The starting design is an antibody Fv that sits with both variable domains against loops and helices of a histidine phosphatase family protein from Bacillales. All structures and binding outcomes here are computational predictions, and none has been measured.

Target sequence: MKKLYCIRHCSAEGQHPDAALTADGEKQALDLFLYMKELEIDVIISSPYVRAKQTVRHLAESKKLKIEVDARLGERRLAGTDLPDWLEHLKRSFEDEHAVLPGGESSYEASKRALSLVDDLLQRKENHIALVTHGNLLALLLKAFDPSAGFHTWQALTNPDVYEIDLTEKRVRRLWA

Starting design: VH: EVQLVQSGAEVKKPGASVKVSCKASGYTFTFFDIYWVRQAPGQGLEWIGEILLDNDETNFNEKFKSRATLTVDTSTSTAYLELSSLRSEDTAVYYCARSYNLDYWGQGTLVTVSS VL: DIQMTQSPSSLSASVGDRVTITCKASQNIYGFAAWFQQKPGKAPKGLIYSTSNLQSGVPSRFSGSGSGTDFTLTISSLQPEDFATYYCQQKVNDYITFGQGTKVEIK

Binder residues carry H: (heavy chain) or L: (light chain), and unprefixed residues belong to the target. Numbering is sequential along each chain.

Initially, H:Asp33 forms a salt bridge with Lys53, CDR-H2 lies against Arg57 and Lys66, and CDR-H3 meets Asp18 and Pro48. In CDR-L1, L:Tyr30 and L:Phe32 together cover Ala71, Arg72 and Arg113. Each trial mutates the incumbent, the best design so far, and is compared with it.

## Trial 1

How does H:p.Asn101Thr + H:p.Asp103Glu + L:p.Gln55Glu compare with the start?

Result: It ranks far better and becomes the incumbent. In CDR-H3, H:Asn101 only grazes Pro17, whereas threonine nestles against His16, Pro17 and Asp18, hydrogen-bonding to Asp18 through both backbone and side chain. Its methyl and hydroxyl plausibly suit this partly polar loop. L:Glu55 adds a hydrogen bond to His16, while H:Glu103 remains near the like-charged Asp18. The three mutations' contributions cannot be separated.

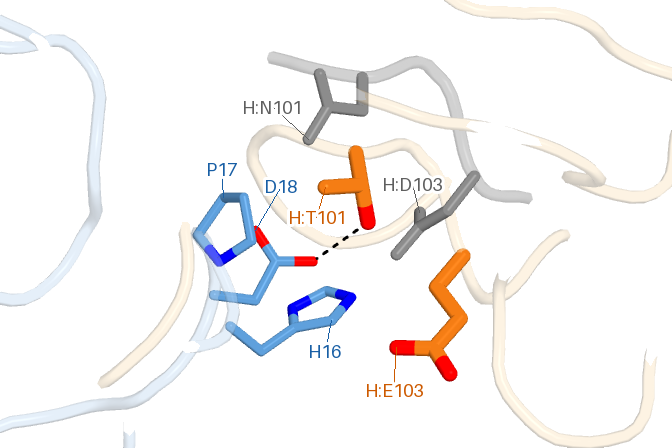
H:p.Asn101Thr + H:p.Asp103Glu beside His16, Pro17 and Asp18, with old side chains gray, new ones orange and target residues blue. In every panel, a dashed line is a polar contact in that particular model; the description keeps to bonds found in a majority of the models.

## Trial 2

What does H:p.Phe31Asp + H:p.Glu57Asp + H:p.Thr101Asn + L:p.Glu55Gln do?

Result: It is expected to hurt greatly. The two reversions surrender the new hydrogen bonds to Asp18 and His16, a likely cause. In CDR-H1, H:Asp31 also loses phenylalanine's contact with Glu26 and its backbone bond to Gln54.

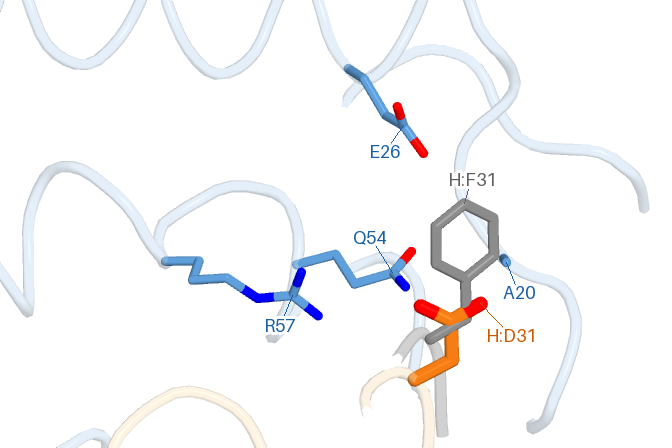
H:p.Phe31Asp with Ala20, Glu26, Gln54 and Arg57.

## Trial 3

Where does H:p.Asp54Ile + H:p.Asn59Arg + L:p.Val92Met rank?

Result: It ranks about level, so the incumbent stays. H:Ile54 still touches Arg57 and adds Ile67, while H:Arg59 trades a hydrogen bond to Lys66 for one to the Ile67 backbone. L:Met92 keeps the backbone-to-backbone bond with Ala71. These exchanges may roughly balance.

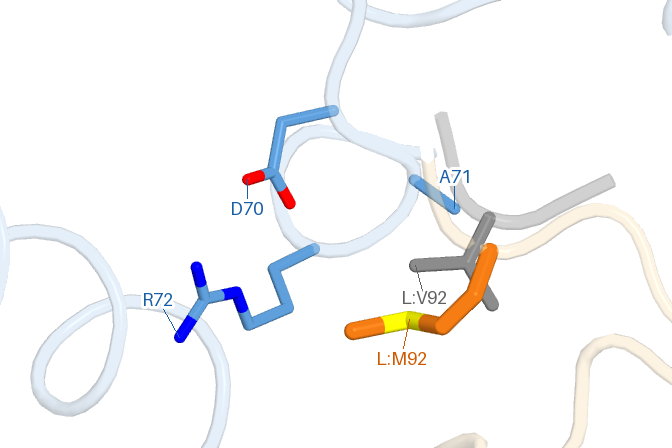
L:p.Val92Met near Asp70, Ala71 and Arg72.

## Trial 4

Is H:p.Phe32Leu + H:p.Leu52Phe + H:p.Glu57Tyr + L:p.Asp94Pro expected to help or hurt?

Result: The combination is expected to hurt. The new CDR-H2 rings rest against Lys53, Lys66 and Ile67, but the smaller H:Leu32 hardly reaches Val50, and L:Pro94 forfeits a salt bridge to Lys66. The added packing apparently fails to compensate.

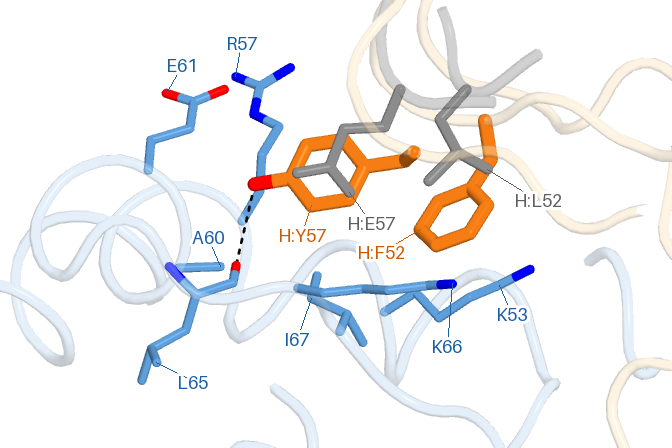
H:p.Glu57Tyr + H:p.Leu52Phe among Lys53, Arg57, Lys66 and Ile67.

## Trial 5

How does H:p.Ser99Asn + H:p.Thr101Asn + L:p.Glu55Ala + L:p.Val92Asp fare?

Result: It comes out far behind in the prediction. The original residues contact His16, Pro17, Asp18 and Ala71, but the variant cannot be placed reliably on the target, so no new contacts are available to explain the drop.

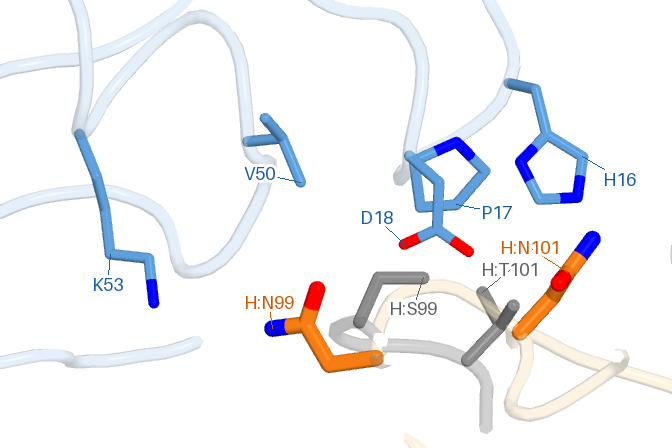
H:p.Thr101Asn + H:p.Ser99Asn laid onto the incumbent's pose, near His16, Pro17, Asp18 and Val50.

## Trial 6

What follows from H:p.Asp33Gln + H:p.Leu52Tyr + L:p.Tyr30Trp + L:p.Ser50Lys?

Result: This is a much poorer predicted binder. Neutral H:Gln33 loses salt bridges to Lys53 and Arg57, probably a greater cost than H:Tyr52 repays by hydrogen-bonding to Lys53. L:Trp30 covers more surface but drops a backbone bond to Arg77. L:Lys50 pairs with Glu105 yet approaches the positive Arg113, and the whole binder shifts.

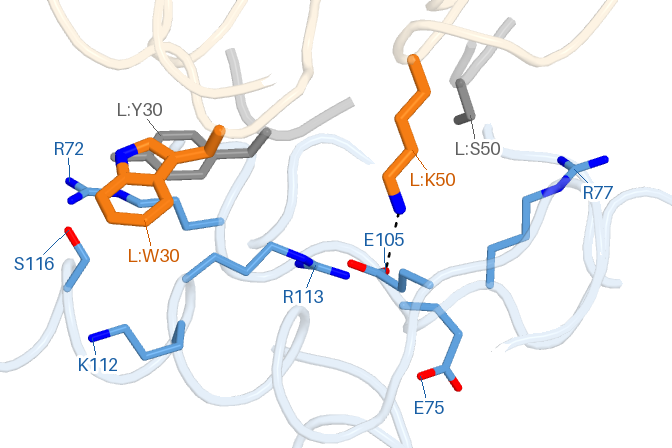
L:p.Tyr30Trp + L:p.Ser50Lys with Arg72, Arg77, Glu105 and Arg113.

## Trial 7

Does L:p.Phe32Trp + L:p.Val92Asn + L:p.Asp94Asn come out ahead or behind?

Result: The prediction puts it far behind. L:Phe32 lies against Tyr49, Ala71, Gly74 and Arg113. Tryptophan leaves the last two for Pro17 and Pro48, perhaps crowding H:Tyr100, which loses Pro17 and Tyr49. In CDR-L3, the asparagines give up the backbone bond to Ala71 and the salt bridge to Lys66.

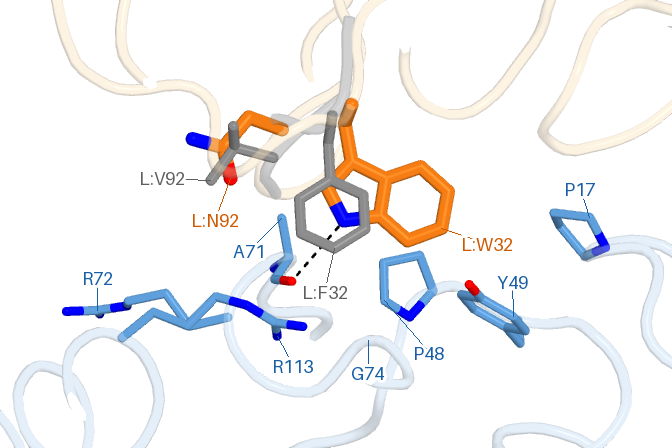
L:p.Phe32Trp + L:p.Val92Asn amid Pro17, Pro48, Tyr49 and Ala71.

## Trial 8

How does H:p.Glu57Gln + H:p.Thr101Asp + L:p.Lys91Tyr + L:p.Asn93Asp rank?

Result: It ranks far worse. H:Asp101 keeps none of threonine's contacts, plausibly because Asp18 repels another carboxylate. H:Gln57 gains a hydrogen bond to the Ile67 backbone, and both light-chain positions remain at the fringe of the interface.

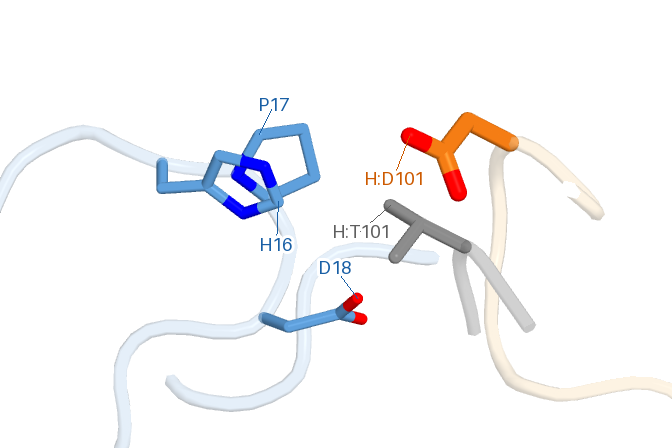
H:p.Thr101Asp with His16, Pro17 and Asp18.

## Trial 9

What does H:p.Phe31Asp + H:p.Phe32Tyr + H:p.Leu53Phe + H:p.Ser99Gly do?

Result: It gives a better predicted binder, the new incumbent. H:Asp31 exchanges contacts with Glu26 and Gln54 for a salt bridge to Arg57. H:Tyr32 keeps a ring on Val50 and adds a hydrogen bond to the Asp18 backbone. H:Phe53 makes no lasting contact, and H:Gly99 only brushes Asp18, where serine packs. Elsewhere, H:Asn55 engages Lys66 and Ile67, while H:Asn59 and L:Val92 lose hydrogen bonds. The new polar pairings may explain the gain, though no mutation is isolated.

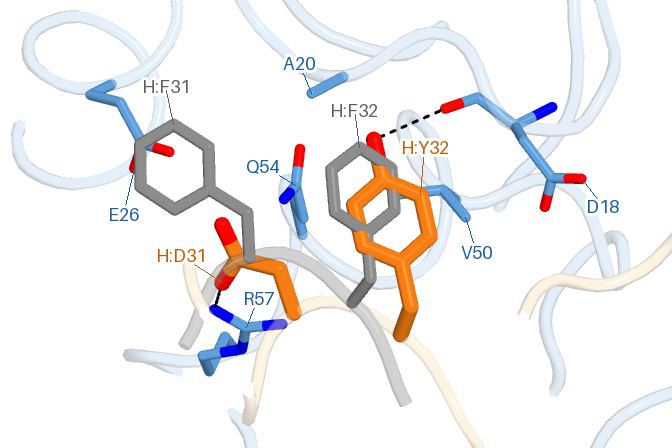
H:p.Phe31Asp + H:p.Phe32Tyr beside Asp18, Glu26, Val50 and Arg57.

## Trial 10

Where does H:p.Leu52Glu + H:p.Glu57Asp + H:p.Thr101Asn + H:p.Glu103Tyr stand?

Result: It ranks worse. H:Glu52 gains a salt bridge to Lys53, and H:Tyr103 removes a negative charge beside Asp18. Losses seem to outweigh this: H:Asn101 bonds to His16 instead of Asp18, the shorter H:Asp57 loses the incumbent's bridge to Lys66, and both bridges to Arg57 disappear.

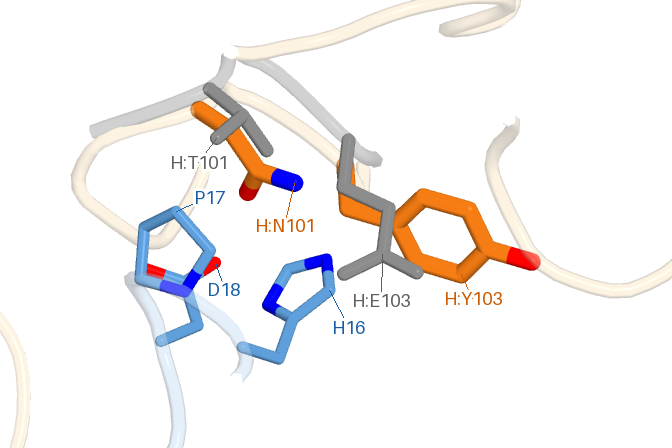
H:p.Thr101Asn + H:p.Glu103Tyr near His16, Pro17 and Asp18.

## Trial 11

Is H:p.Asp33Glu + H:p.Thr101Arg + L:p.Tyr49Asn + L:p.Ser50Gly expected to help or hurt?

Result: These mutations are expected to hurt badly. H:Arg101, perhaps too long for threonine's place, loses the bonds to Asp18. Removing the framework ring of L:Tyr49 ends its packing with His16 and Pro17, and L:Gly50 lacks serine's backbone bond to Arg77. H:Glu33 still pairs with Lys53, but the binder shifts and loses its Arg57 bridges.

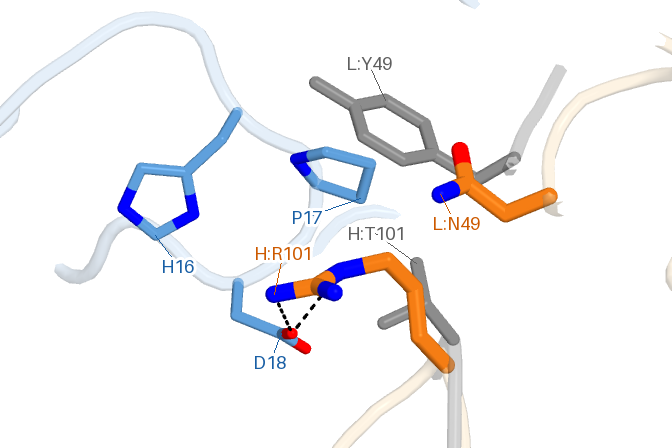
H:p.Thr101Arg + L:p.Tyr49Asn with His16, Pro17 and Asp18.

## Trial 12

How does H:p.Glu57Asp + H:p.Thr101Ser + L:p.Phe32Tyr fare?

Result: It comes out behind in the prediction. H:Ser101 preserves both bonds to Asp18 but not the packing with His16 and Pro17, suggesting a role for threonine's methyl. L:Tyr32 bonds to the backbones of Ala71 and Gly74 yet leaves Arg113, and H:Asp57 loses the Lys66 bridge. Any of these could contribute.

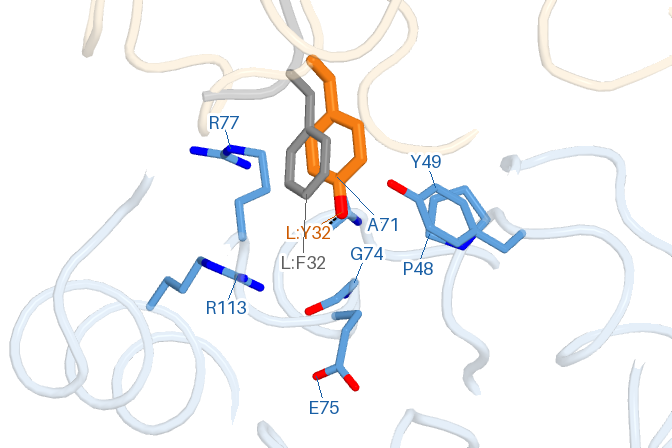
L:p.Phe32Tyr among Tyr49, Ala71, Gly74 and Arg113.

## Trial 13

What follows from H:p.Asp31Phe + H:p.Phe53Thr + H:p.Gly99Arg + L:p.Ala33Leu?

Result: The variant ranks far worse. H:Phe31 cannot keep the Arg57 bridge, and H:Arg99 pairs with Asp18 at the price of approaching Lys53, so charge matching may suffer overall. H:Asn55 also lets go of Lys66 and Ile67. Neither H:Thr53 nor L:Leu33 consistently meets the target.

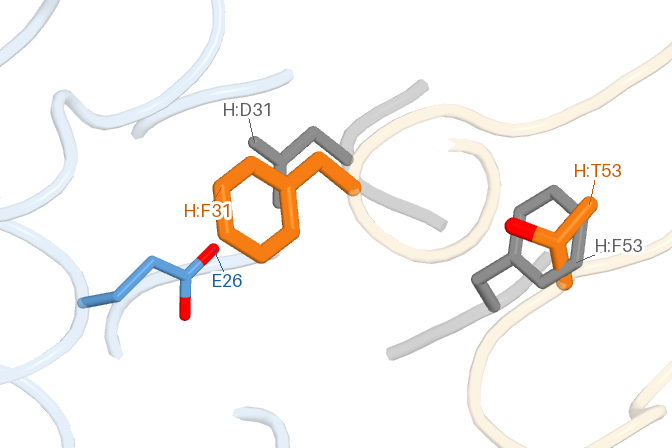
H:p.Asp31Phe + H:p.Phe53Thr with Glu26, the old binder laid onto the new pose.

## Trial 14

Does H:p.Tyr100His + L:p.Tyr30His + L:p.Phe32Val rank better or worse?

Result: It ranks far worse. H:His100 retains tyrosine's contacts with Pro17, Pro48 and Asp18, making the light chain the likelier cause. There, L:His30 loses Arg113, and the small L:Val32 merely skims Ala71, abandoning the surface that phenylalanine covers.

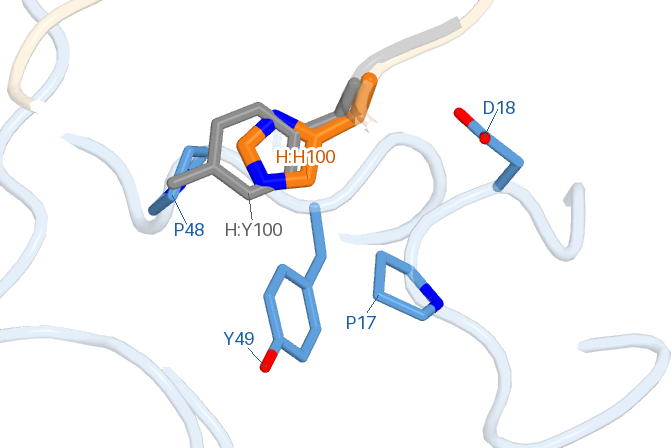
H:p.Tyr100His beside Pro17, Asp18, Pro48 and Tyr49.

## Trial 15

How does H:p.Tyr100Ile + L:p.Ser50Phe + L:p.Asp94Ser compare with the incumbent?

Result: It is a far poorer predicted binder. H:Ile100 keeps tyrosine's partners, and L:Ser94 loses only a faint touch on Val69. L:Phe50 replaces a backbone bond to Arg77 with packing against Pro17, Tyr49 and Arg77, possibly displacing L:Phe32, which loses Tyr49. The contacts do not fully explain so large a drop.

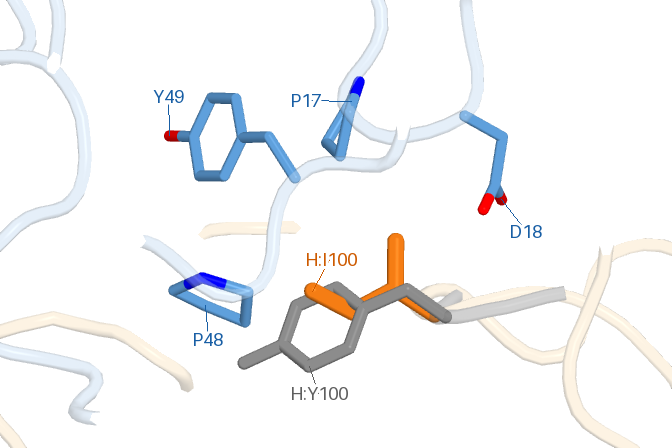
H:p.Tyr100Ile with Pro17, Asp18, Pro48 and Tyr49.

## Trial 16

What does H:p.Glu57Asp + L:p.Phe32Tyr + L:p.Ala33Leu do?

Result: It is expected to hurt. H:Asp57 and L:Tyr32 gain hydrogen bonds to the target's backbone, but the first loses the Lys66 bridge and the second its packing with Gly74 and Arg113. L:Leu33 stays off the interface. As in trial 12, the trade appears unfavorable, here even with H:Thr101 intact.

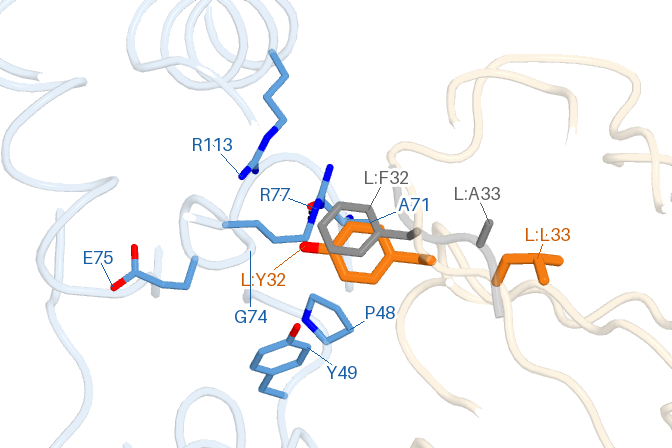
L:p.Phe32Tyr + L:p.Ala33Leu with Tyr49, Ala71, Gly74 and Arg113.

## Trial 17

Where does H:p.Asn55Tyr + L:p.Phe32Leu + L:p.Val92Phe stand?

Result: It comes out far behind in the prediction. H:Tyr55 extends to Glu68 but loses the bond to the Ile67 backbone, and L:Phe92 reaches Arg72. Of phenylalanine's partners, L:Leu32 keeps only Ala71, suggesting that a hydrophobic side chain is not enough without the ring's shape.

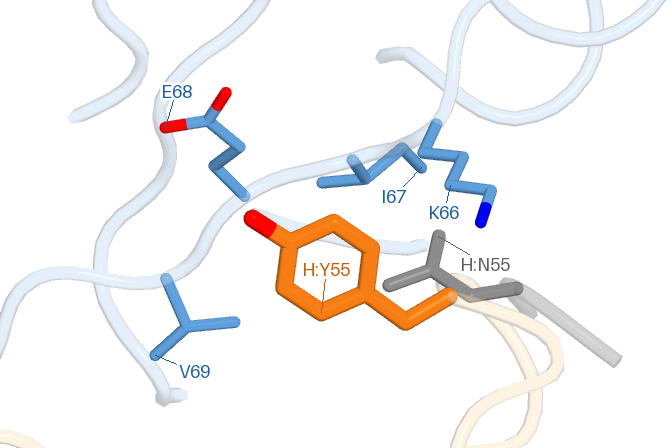
H:p.Asn55Tyr along Lys66, Ile67, Glu68 and Val69.

## The final design

The trial 9 design is best overall. It ranks far better than the start and has a confidently predicted interface. It carries H:p.Asn101Thr + H:p.Asp103Glu + L:p.Gln55Glu from trial 1 and adds H:p.Phe31Asp + H:p.Phe32Tyr + H:p.Leu53Phe + H:p.Ser99Gly.

Final design: VH: EVQLVQSGAEVKKPGASVKVSCKASGYTFTDYDIYWVRQAPGQGLEWIGEILFDNDETNFNEKFKSRATLTVDTSTSTAYLELSSLRSEDTAVYYCARGYTLEYWGQGTLVTVSS VL: DIQMTQSPSSLSASVGDRVTITCKASQNIYGFAAWFQQKPGKAPKGLIYSTSNLESGVPSRFSGSGSGTDFTLTISSLQPEDFATYYCQQKVNDYITFGQGTKVEIK

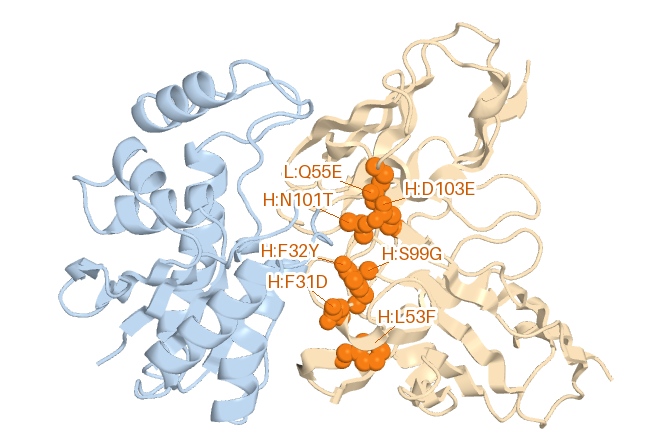
The final complex, with the target pale blue, the binder pale orange and side chains that differ from the start as orange spheres.

## What this target wants

Every trial combines mutations, so preferences at single positions are inferences. At the loop from His16 to Asp18, the predictions favor a small side chain that both packs and hydrogen-bonds, H:Thr101, supported by H:Tyr32, H:Tyr100, L:Tyr49 and L:Glu55.

Toward the basic Lys53, Arg57 and Lys66, they favor carboxylates: H:Asp31, H:Asp33, H:Asp54 and the longer H:Glu57, with the amide of H:Asn55 meeting the Ile67 backbone. Across Tyr49, Ala71, Gly74 and Arg113, they favor the plain ring of L:Phe32, with L:Tyr30 alongside.

The predictions disfavor combinations that replace H:Thr101, shrink or enlarge L:Phe32, or strip salt bridges from the basic patch. They also argue against placing positive side chains near Lys53 or Arg113, even when these find an acidic partner.